Nanobody substitutions against 2-oxo-4-hydroxy-4-carboxy-5-ureidoimidazoline decarboxylase

The starting design is a 125-residue nanobody (VHH) that rests all three CDR loops on a mostly helical surface of 2-oxo-4-hydroxy-4-carboxy-5-ureidoimidazoline decarboxylase from Microbacteriaceae. Every structure and binding outcome here is a computer prediction, not a measurement.

Target: MLNLQPSELRELLVPCLAVPRWVDEVVDAAPYDSVDSLLAGARHAATPLSPAEVAEALAEHPRIGEKPAGEGAAQNFSRGEQASTDADDAVVNAGLAEGNAEYEHRFGRIFLVRAKGRTRAEILGELRRRMLLDDATELQIVGAELADIALLRLETSLEQLS

Starting design: QVQLVESGGGVVQTGDSLMLSCTVSGHLFAIYPIGWFRQTPRKQREFVAAIRWAADFTIYGNSVKGRFTVSRDNAKNMVYLRMNSLKPEDTAVYFCAVIEYMFGDPVKESQVKYWGQGTQVTVSS

The predicted pose of the binder on its target:
């Protein structure tokens, strides 16, 4: 049995995904038997995210290549997630800045990708590929990326409690 | 310690179908893409297929596209590889893999976080 009070669970969840419906749904299904059951429940509740929920979540995310500001748990996650061996590559960073602007112009939202464990060059390639997709397909991918980020963040927070 | 367990390998004839299963630890299943690689005696592990939890994204290696289907059962923490129209060239040890990340391109061996122990598939003439 996972021993978390509802307020403690809420504090873990909000930095993972700032979508009130998702947080409420995951908290309301407590108590959880294990870390595994919590992660499965959190994944289920984020599959899918509605377009409005995607917009809510995106408000908390910096663009790739942008330094997050502030001191909260979400900002700390963002800083760790964007670490890479090519973070100082001027050519790749210029491409990301241009690509972010083009993406935002076309889709009306920031480009979002699960950045952790990936080089900026790999992320730029993904941005260019996704620029070619239709709006509905791309929106589904954004929702999937947000859910992946949320689950990685939640796993990290749960590991830190042990 | 065991994080992935494959089953369902065996000996079949050319043209047959076979389904492989992979049971995955629940925390990994919820977080990461799961996929299949195969290894013949001659070569490095070849990407076969992978699937993400959200959005039901699947990717297939070129040599198996159209013949193999990857799927998942989220209630059982299982991923399946259904292999149709099997050829002698499909003979290999098949590995389940937990994948760190997955884009639209075939998954590289370097993107694998954890490997299963493998299950042998042998396709006779």
């Amino acid at each position: 049995m996972l021993n978390l009070q509802p307020s403690e669970l809420r504090e873990l969840l909000v930095p993972c995904l700032a979508v009130p419906r998702w947080v409420d749904e995951v908290v309301d299904a407590a108590p959880y038997d294990s870390v595994d059951s919590l992660l499965a429940g959190a994944r289920h509740a984020a599959t899918p995210l509605s377009p409005a929920e995607v917009a809510e979540a995106l408000a908390e995310h910096p663009r790739i290549g942008e330094k997050p500001a502030g001191e909260g748990a979400a900002q700390n996650f963002s800083r760790g997630e964007q670490a890479s061996t090519d973070a100082d590559d001027a050519v790749v960073n210029a491409g990301l800045a241009e690509g972010n602007a083009e993406y935002e112009h076309r889709f009306g939202r920031i480009f979002l990708v699960r950045a952790k464990g990936r080089t900026r060059a790999e992320i730029l390639g993904e941005l260019r590929r996704r620029m070619l997709l239709d709006d509905a397909t791309e929106l589904q991918i954004v929702g999937a990326e947000l859910a992946d980020i949320a689950l990685l963040r939640l796993e990290t927070s749960l590991e830190q409690l042990s | 310690q065991v994080q992935l367990v494959e089953s369902g390998g065996g000996v079949v004839q050319t043209g047959d179908s076979l389904m492989l299963s992979c049971t995955v630890s629940g925390h990994l299943f919820a977080i990461y893409p799961i996929g299949w690689f195969r290894q013949t005696p001659r070569k490095q592990r070849e990407f076969v297929a992978a699937i993400r939890w959200a959005a039901d994204f699947t990717i297939y290696g070129n040599s198996v596209k159209g013949r193999f289907t990857v799927s998942r059962d989220n209630a059982k923490n299982m991923v399946y590889l259904r292999m149709n129209s099997l050829k002698p060239e499909d003979t290999a040890v098949y590995f389940c893999a937990v994948i760190e990340y997955m884009f639209g391109d075939p998954v590289k061996e370097s993107q694998v976080k954890y490997w299963g122990q493998g299950t042998q598939v042998t396709v006779s003439s």

Numbering is sequential along each chain, not by an antibody scheme. In CDR1, His27 hydrogen-bonds to target Asp36, while Ala30, Ile31 and Tyr32 cover target Leu39, Arg43, Leu152 and Glu155. In CDR2, Arg52 forms salt bridges with target Glu145 and Asp148, flanked by packing from Trp53, Ala54 and Phe57. In CDR3, Glu100 pairs with target Arg114, and Tyr101 and Phe103 lie against target Arg118 and Glu122.

Each round modifies the reference, meaning the best design so far, and is compared with it.

Round 1. For binding to the target, asparagine in place of Gly26 with valine in place of Ile31 is predicted to be detrimental. Asn26 rests on target Asp36, which glycine only grazes. Val31 keeps the isoleucine's contacts and adds target Leu39 and Leu151. The contacts do not explain the decline, and neither substitution can be singled out.

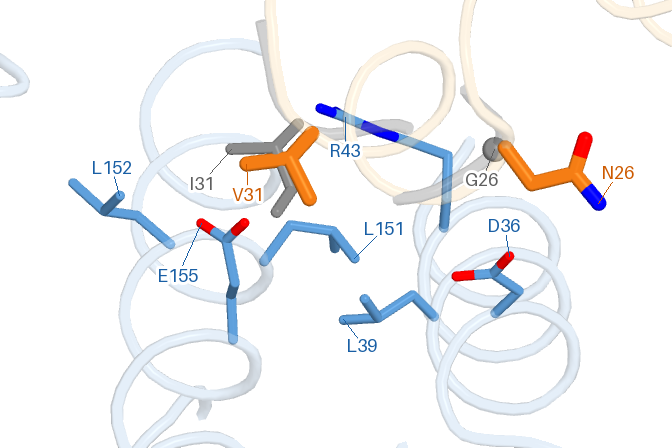
Valine in place of Ile31 and asparagine in place of Gly26 near target Asp36, Leu39 and Leu152, with old side chains gray, new ones orange and target residues blue. The close-ups each come from a single predicted structure, whose polar contacts are dashed; the description keeps to bonds found in a majority of the models.

Round 2. Serine in place of Ile31 with glutamate in place of Tyr32 is a large predicted loss for binding. Both original side chains lie against target Leu152, and the variant has no reliable placement on the target. A small polar group and a carboxylate are probably poor cover for a leucine surface, especially with acidic target residues nearby.

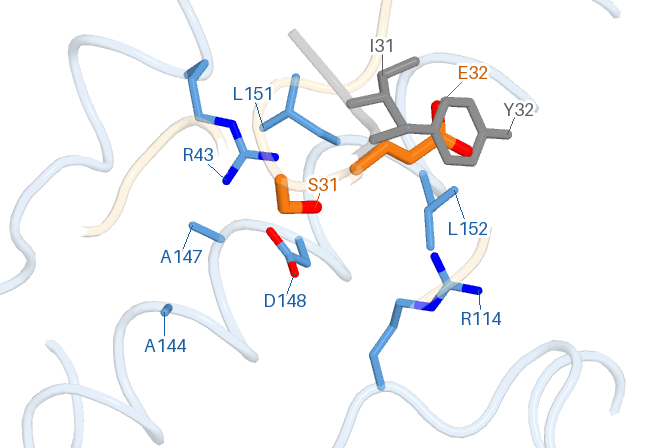
Serine in place of Ile31 and glutamate in place of Tyr32, overlaid on the reference pose near target Arg43, Asp148 and Leu152.

Round 3. The variant with glutamate in place of Ala30 is predicted to bind much less tightly than the reference. Ala30 touches target Leu39 and makes a backbone hydrogen bond to target Arg43. Glu30 instead meets target Ala40 and His44 as the nanobody shifts, costing His27 its hydrogen bonds to target Asp36 and Ile31 its contact with target Leu152. A charge seems hard to accommodate at this partly nonpolar spot.

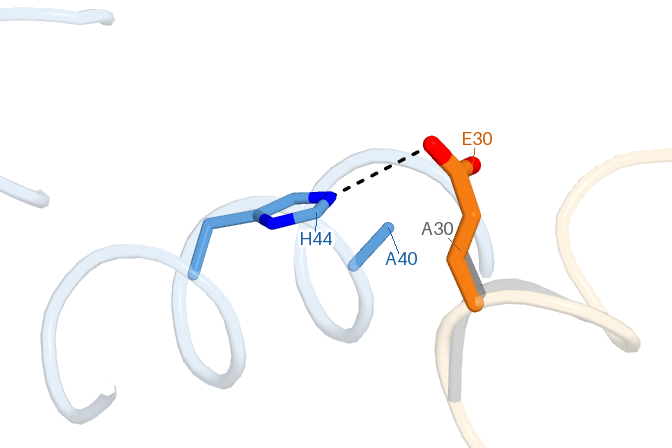
Glutamate in place of Ala30 near target Ala40 and His44, with the old binder overlaid on the new pose.

Round 4. Lysine in place of His27 with tryptophan in place of Tyr101 is predicted to be beneficial for binding. Lys27 keeps the backbone hydrogen bond to target Asp36, lies along target Leu39 and forms salt bridges with target Glu155 and Glu159. Trp101 still covers target Arg118 and Glu122, though without the tyrosine's hydrogen bond. The new charge pairing is a plausible cause, but the substitutions are not tested separately. Both enter the reference.

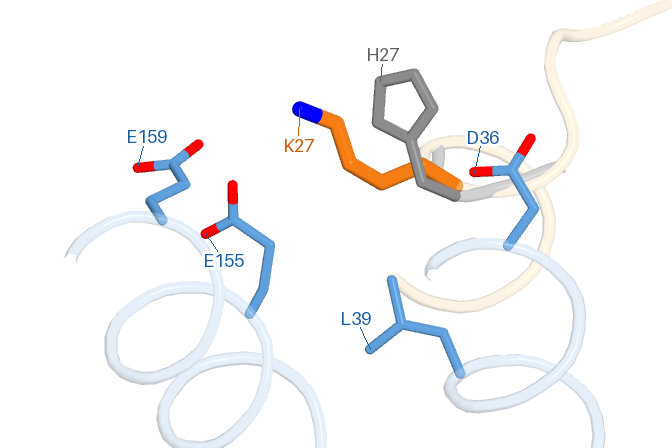
Lysine in place of His27, with target Asp36, Leu39, Glu155 and Glu159.

Round 5. Arginine in place of Lys27 with phenylalanine in place of Ala30 is about binding-neutral in the model. Arg27 lies on target Val35 and Leu39 without the lysine's salt bridges. Phe30 keeps the backbone bond to target Arg43 and spreads over target Leu39, Ala40 and Arg43. Added packing may offset the lost charge pairing, and position 30 appears to have room for a ring. The reference is unchanged.

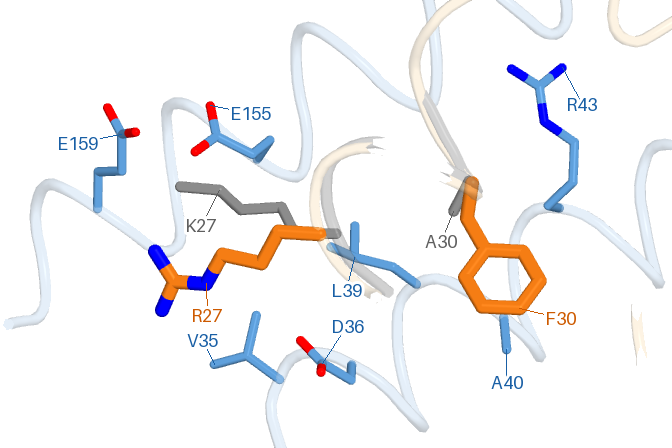
Arginine in place of Lys27 and phenylalanine in place of Ala30, with target Val35, Leu39, Arg43 and Glu155.

Round 6. The variant with serine in place of Phe103 is predicted to bind more tightly than the reference. The ring sits against target Val113, Arg118 and Glu126, whereas serine only brushes target Arg118, Glu126 and Arg129. Less contact is better here, perhaps because a small hydroxyl side chain leaves these charged groups free to interact with water and each other. Ser103 is carried forward.

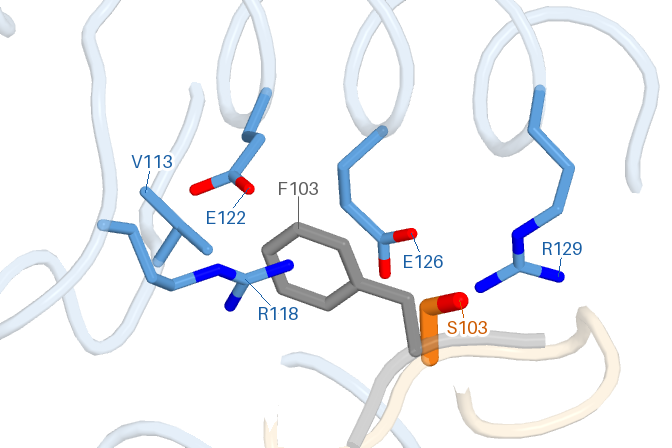
Serine in place of Phe103, with target Val113, Arg118, Glu126 and Arg129.

Round 7. For modelled binding, glutamine in place of Ile31 with tryptophan in place of Gly104 is strongly detrimental. In the reference, Ile31 covers target Leu152 and Glu155, and Gly104 skims target Glu126 and Arg129. The variant cannot be placed with confidence. A polar residue at 31 recalls round 2, although replacing a flexible glycine with a bulky ring could also disturb CDR3.

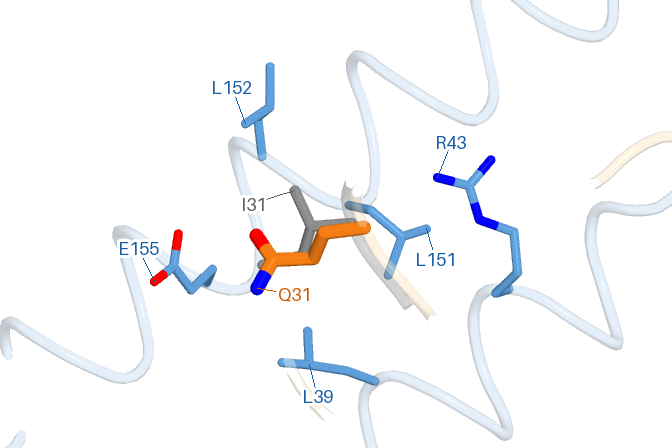
Glutamine in place of Ile31, with target Leu39, Arg43, Leu151, Leu152 and Glu155.

Round 8. Threonine in place of Tyr32 is a large computed loss for binding. Tyrosine reaches target Leu152, but threonine keeps no lasting contact. Its neighbors change too: Ile31 loses its backbone bond to target Arg43, and Lys27 leaves target Leu39. The ring probably both covers the leucine and helps hold CDR1 in position.

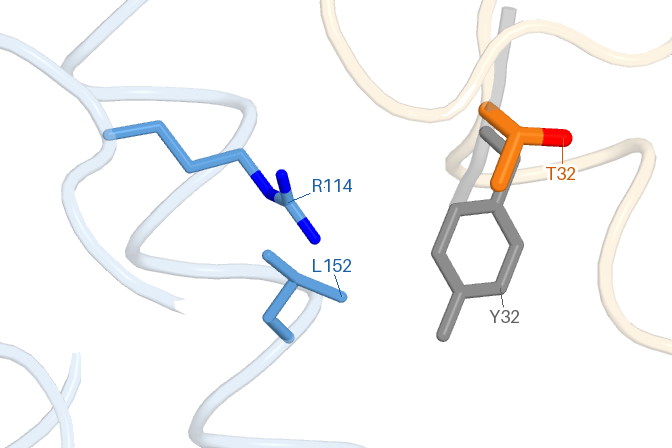
Threonine in place of Tyr32, with target Arg114 and Leu152.

Round 9. With phenylalanine in place of Arg52 and valine in place of Phe57, the complex is expected to be far weaker than the reference complex. Arg52 pairs with target Glu145 and Asp148 and hydrogen-bonds to the backbone of target Ala144, while Phe57 covers target Gln140, Ile141 and Ala144. No dependable pose emerges for the variant. Phenylalanine cannot make those polar bonds and valine has less reach, so either could be responsible.

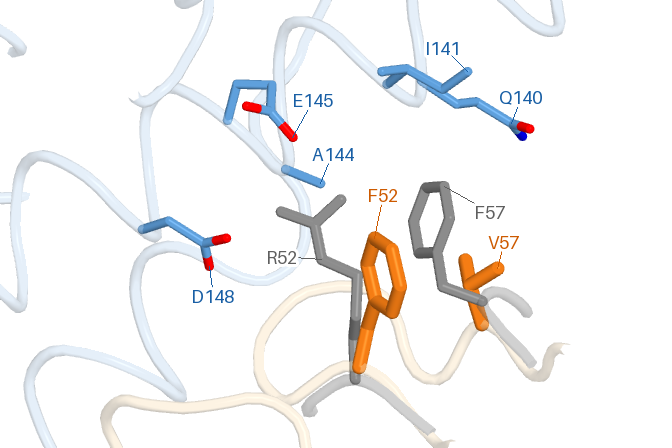
Phenylalanine in place of Arg52 and valine in place of Phe57, overlaid on the reference pose near target Ile141, Ala144, Glu145 and Asp148.

Round 10. Glutamate in place of Lys27 with asparagine in place of Gly104 is predicted to be highly detrimental to binding. Glu27 abandons target Glu155 and Glu159 for target Asp36 and Ser37, and Asn104 meets target Ile141. The nanobody shifts, pulling Ala30 off target Leu39 and Arg43, and Ile31 off target Leu152. Repulsion between Glu27 and the target's glutamates is a likely cause, though Asn104 may contribute.

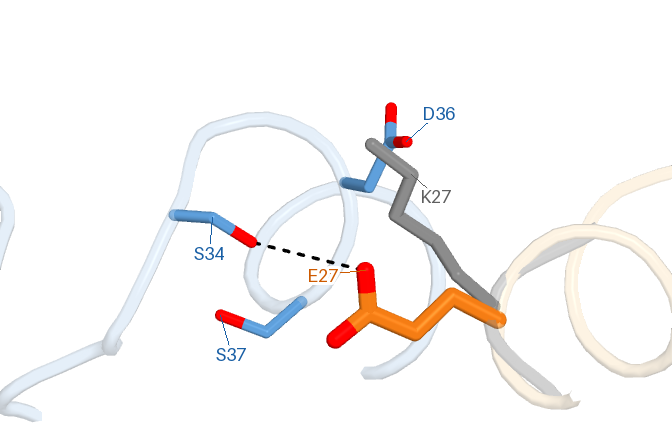
Glutamate in place of Lys27 near target Ser34, Asp36 and Ser37, with the old binder overlaid on the new pose.

Round 11. Tyrosine in place of Gly26 with histidine in place of Arg52 is a large predicted loss for binding. The model finds no convincing pose. Histidine is shorter than arginine and mostly uncharged, so it probably cannot keep the salt bridges to target Glu145 and Asp148. This agrees with round 9, but a role for Tyr26, replacing a glycine that hardly meets target Asp36, cannot be excluded.

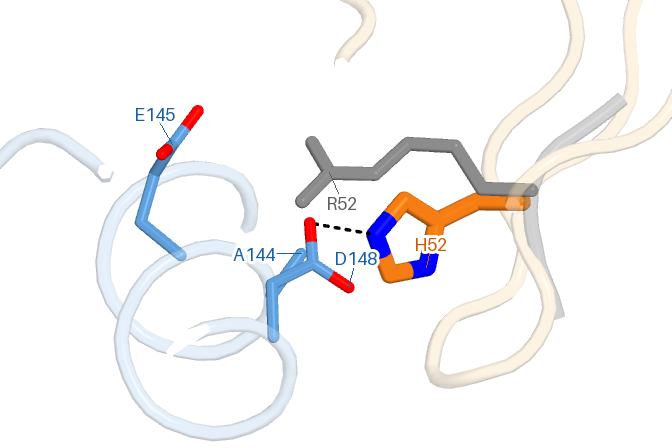
Histidine in place of Arg52, with target Ala144, Glu145 and Asp148.

Round 12. The variant with isoleucine in place of Glu100 is predicted to bind far less tightly than the reference. Both residues make a backbone hydrogen bond to target Arg114, so the contacts alone do not account for this. Glu100 does form a salt bridge with that arginine in the starting design, which suggests that a negative charge is useful here even without close pairing.

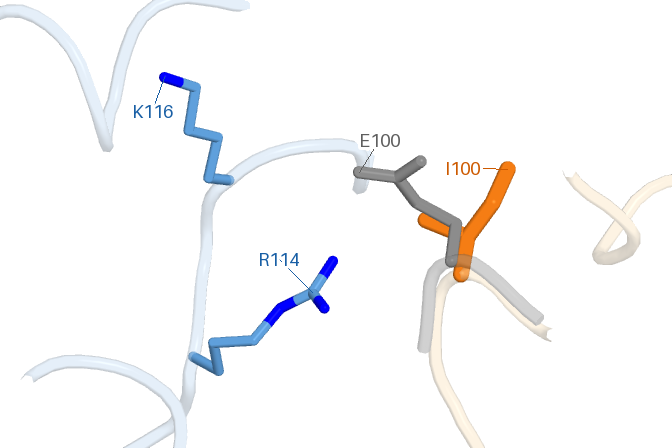
Isoleucine in place of Glu100, with target Arg114 and Lys116.

Round 13. For binding to the target, arginine in place of both Gly26 and Gly104 is predicted to be roughly neutral. Arg26 extends over target Asp36, Ser37 and Ala40, Arg104 reaches target Ile141, and binder Asp105 gains a salt bridge with target Arg129. These peripheral positions seem to accept long side chains, but the extra contact brings no clear advantage. The reference keeps its glycines.

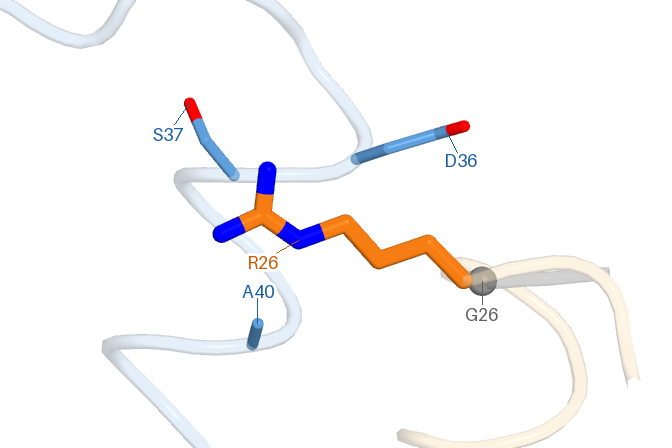
Arginine in place of Gly26, with target Asp36, Ser37 and Ala40.

Round 14. Valine in place of Ala54 with threonine in place of Trp101 is a modelled loss for binding. Ala54 only grazes target Thr47, and valine finds no consistent partner. Thr101 touches target Gly117 and Arg118 but no longer target Glu122, while binder Met102 gains a backbone bond to target Arg118. Losing a broad ring against the arginine may be the cost, though the effect of Val54 is not separated.

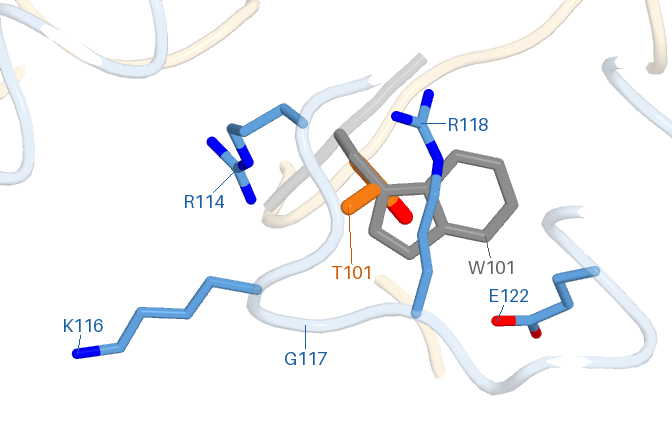
Threonine in place of Trp101, with target Gly117, Arg118 and Glu122.

Round 15. With tyrosine in place of Trp53 and aspartate in place of Glu100, the complex is predicted to be tighter than the reference complex. Tyr53 lies on target Arg43 and Thr47 just as tryptophan does. Asp100 keeps the backbone bond to target Arg114 and adds a salt bridge to it. The shorter acid may position its charge better, although the smaller ring could also help. Both substitutions join the reference.

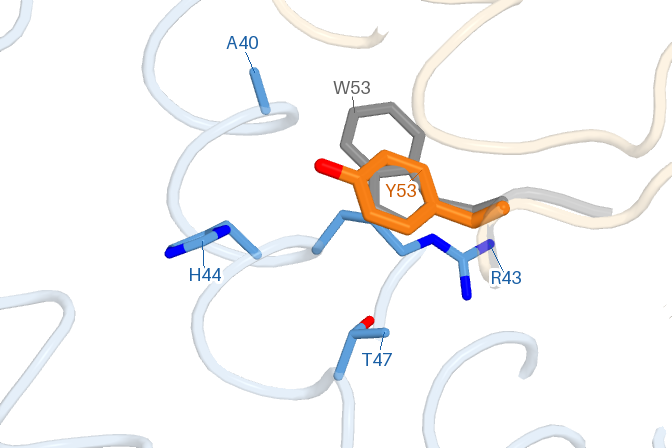
Tyrosine in place of Trp53, with target Ala40, Arg43, His44 and Thr47.

Round 16. For predicted binding, tryptophan in place of Lys27 with glutamine in place of Tyr53 is severely detrimental. The variant's position on the target is uncertain. Tryptophan cannot form the lysine's salt bridge to target Glu155, and glutamine offers no flat ring to target Arg43 and Thr47. Either change could unsettle the interface.

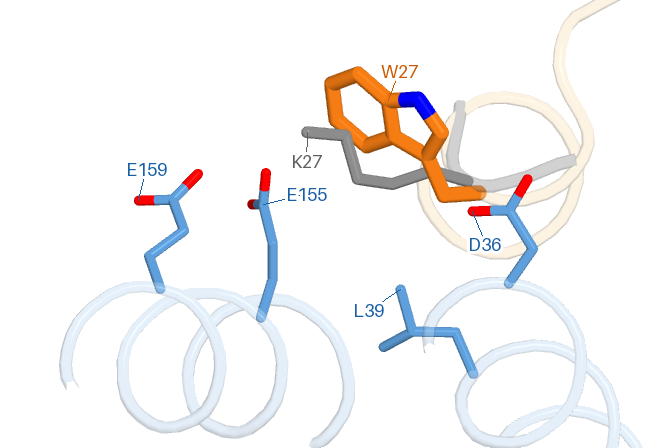
Tryptophan in place of Lys27, overlaid on the reference pose near target Asp36, Leu39, Glu155 and Glu159.

Round 17. Alanine in place of Tyr32 is a computed loss for binding. The contact with target Leu152 disappears, and Ile31 picks up target Leu39 and Leu151 while losing its backbone bond to target Arg43. The penalty is milder than for threonine, against a different reference, but both results suggest that a short side chain cannot do the ring's job.

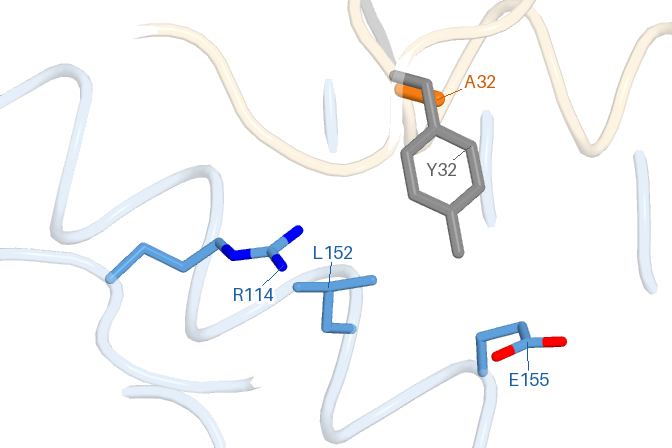
Alanine in place of Tyr32, with target Arg114, Leu152 and Glu155.

The best design overall comes from round 15 and differs from the start by Lys27, Tyr53, Asp100, Trp101 and Ser103. It is predicted to bind far better than the starting design, with a confidently modelled interface.

Final design: QVQLVESGGGVVQTGDSLMLSCTVSGKLFAIYPIGWFRQTPRKQREFVAAIRYAADFTIYGNSVKGRFTVSRDNAKNMVYLRMNSLKPEDTAVYFCAVIDWMSGDPVKESQVKYWGQGTQVTVSS

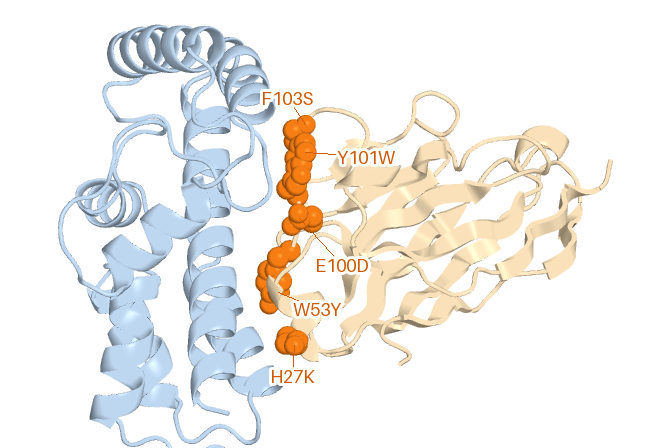
The whole final complex, with the target pale blue, the binder pale orange and side chains that differ from the start as orange spheres.

Against this target, the predictions favor nonpolar packing on its exposed leucines, supported by matched charges. In CDR1, that means isoleucine at 31 and tyrosine at 32 over target Leu152, an uncharged residue at 30 beside target Leu39, and lysine at 27 facing target Glu155. In CDR2, they favor arginine at 52 for target Glu145 and Asp148, with aromatic rings at 53 against target Arg43 and at 57 against target Ile141. In CDR3, they favor an acid at 100 for target Arg114, an aromatic ring at 101 on target Arg118, and a small polar residue at 103.

The clearest things to avoid, each seen in a single substitution, are glutamate at 30, a short side chain at 32, isoleucine at 100 and phenylalanine at 103. Paired substitutions also argue, less directly, against polar residues at 31, an acid at 27 and replacing Arg52. Enlarging the glycines at 26 and 104 gives no predicted benefit in the combinations tried.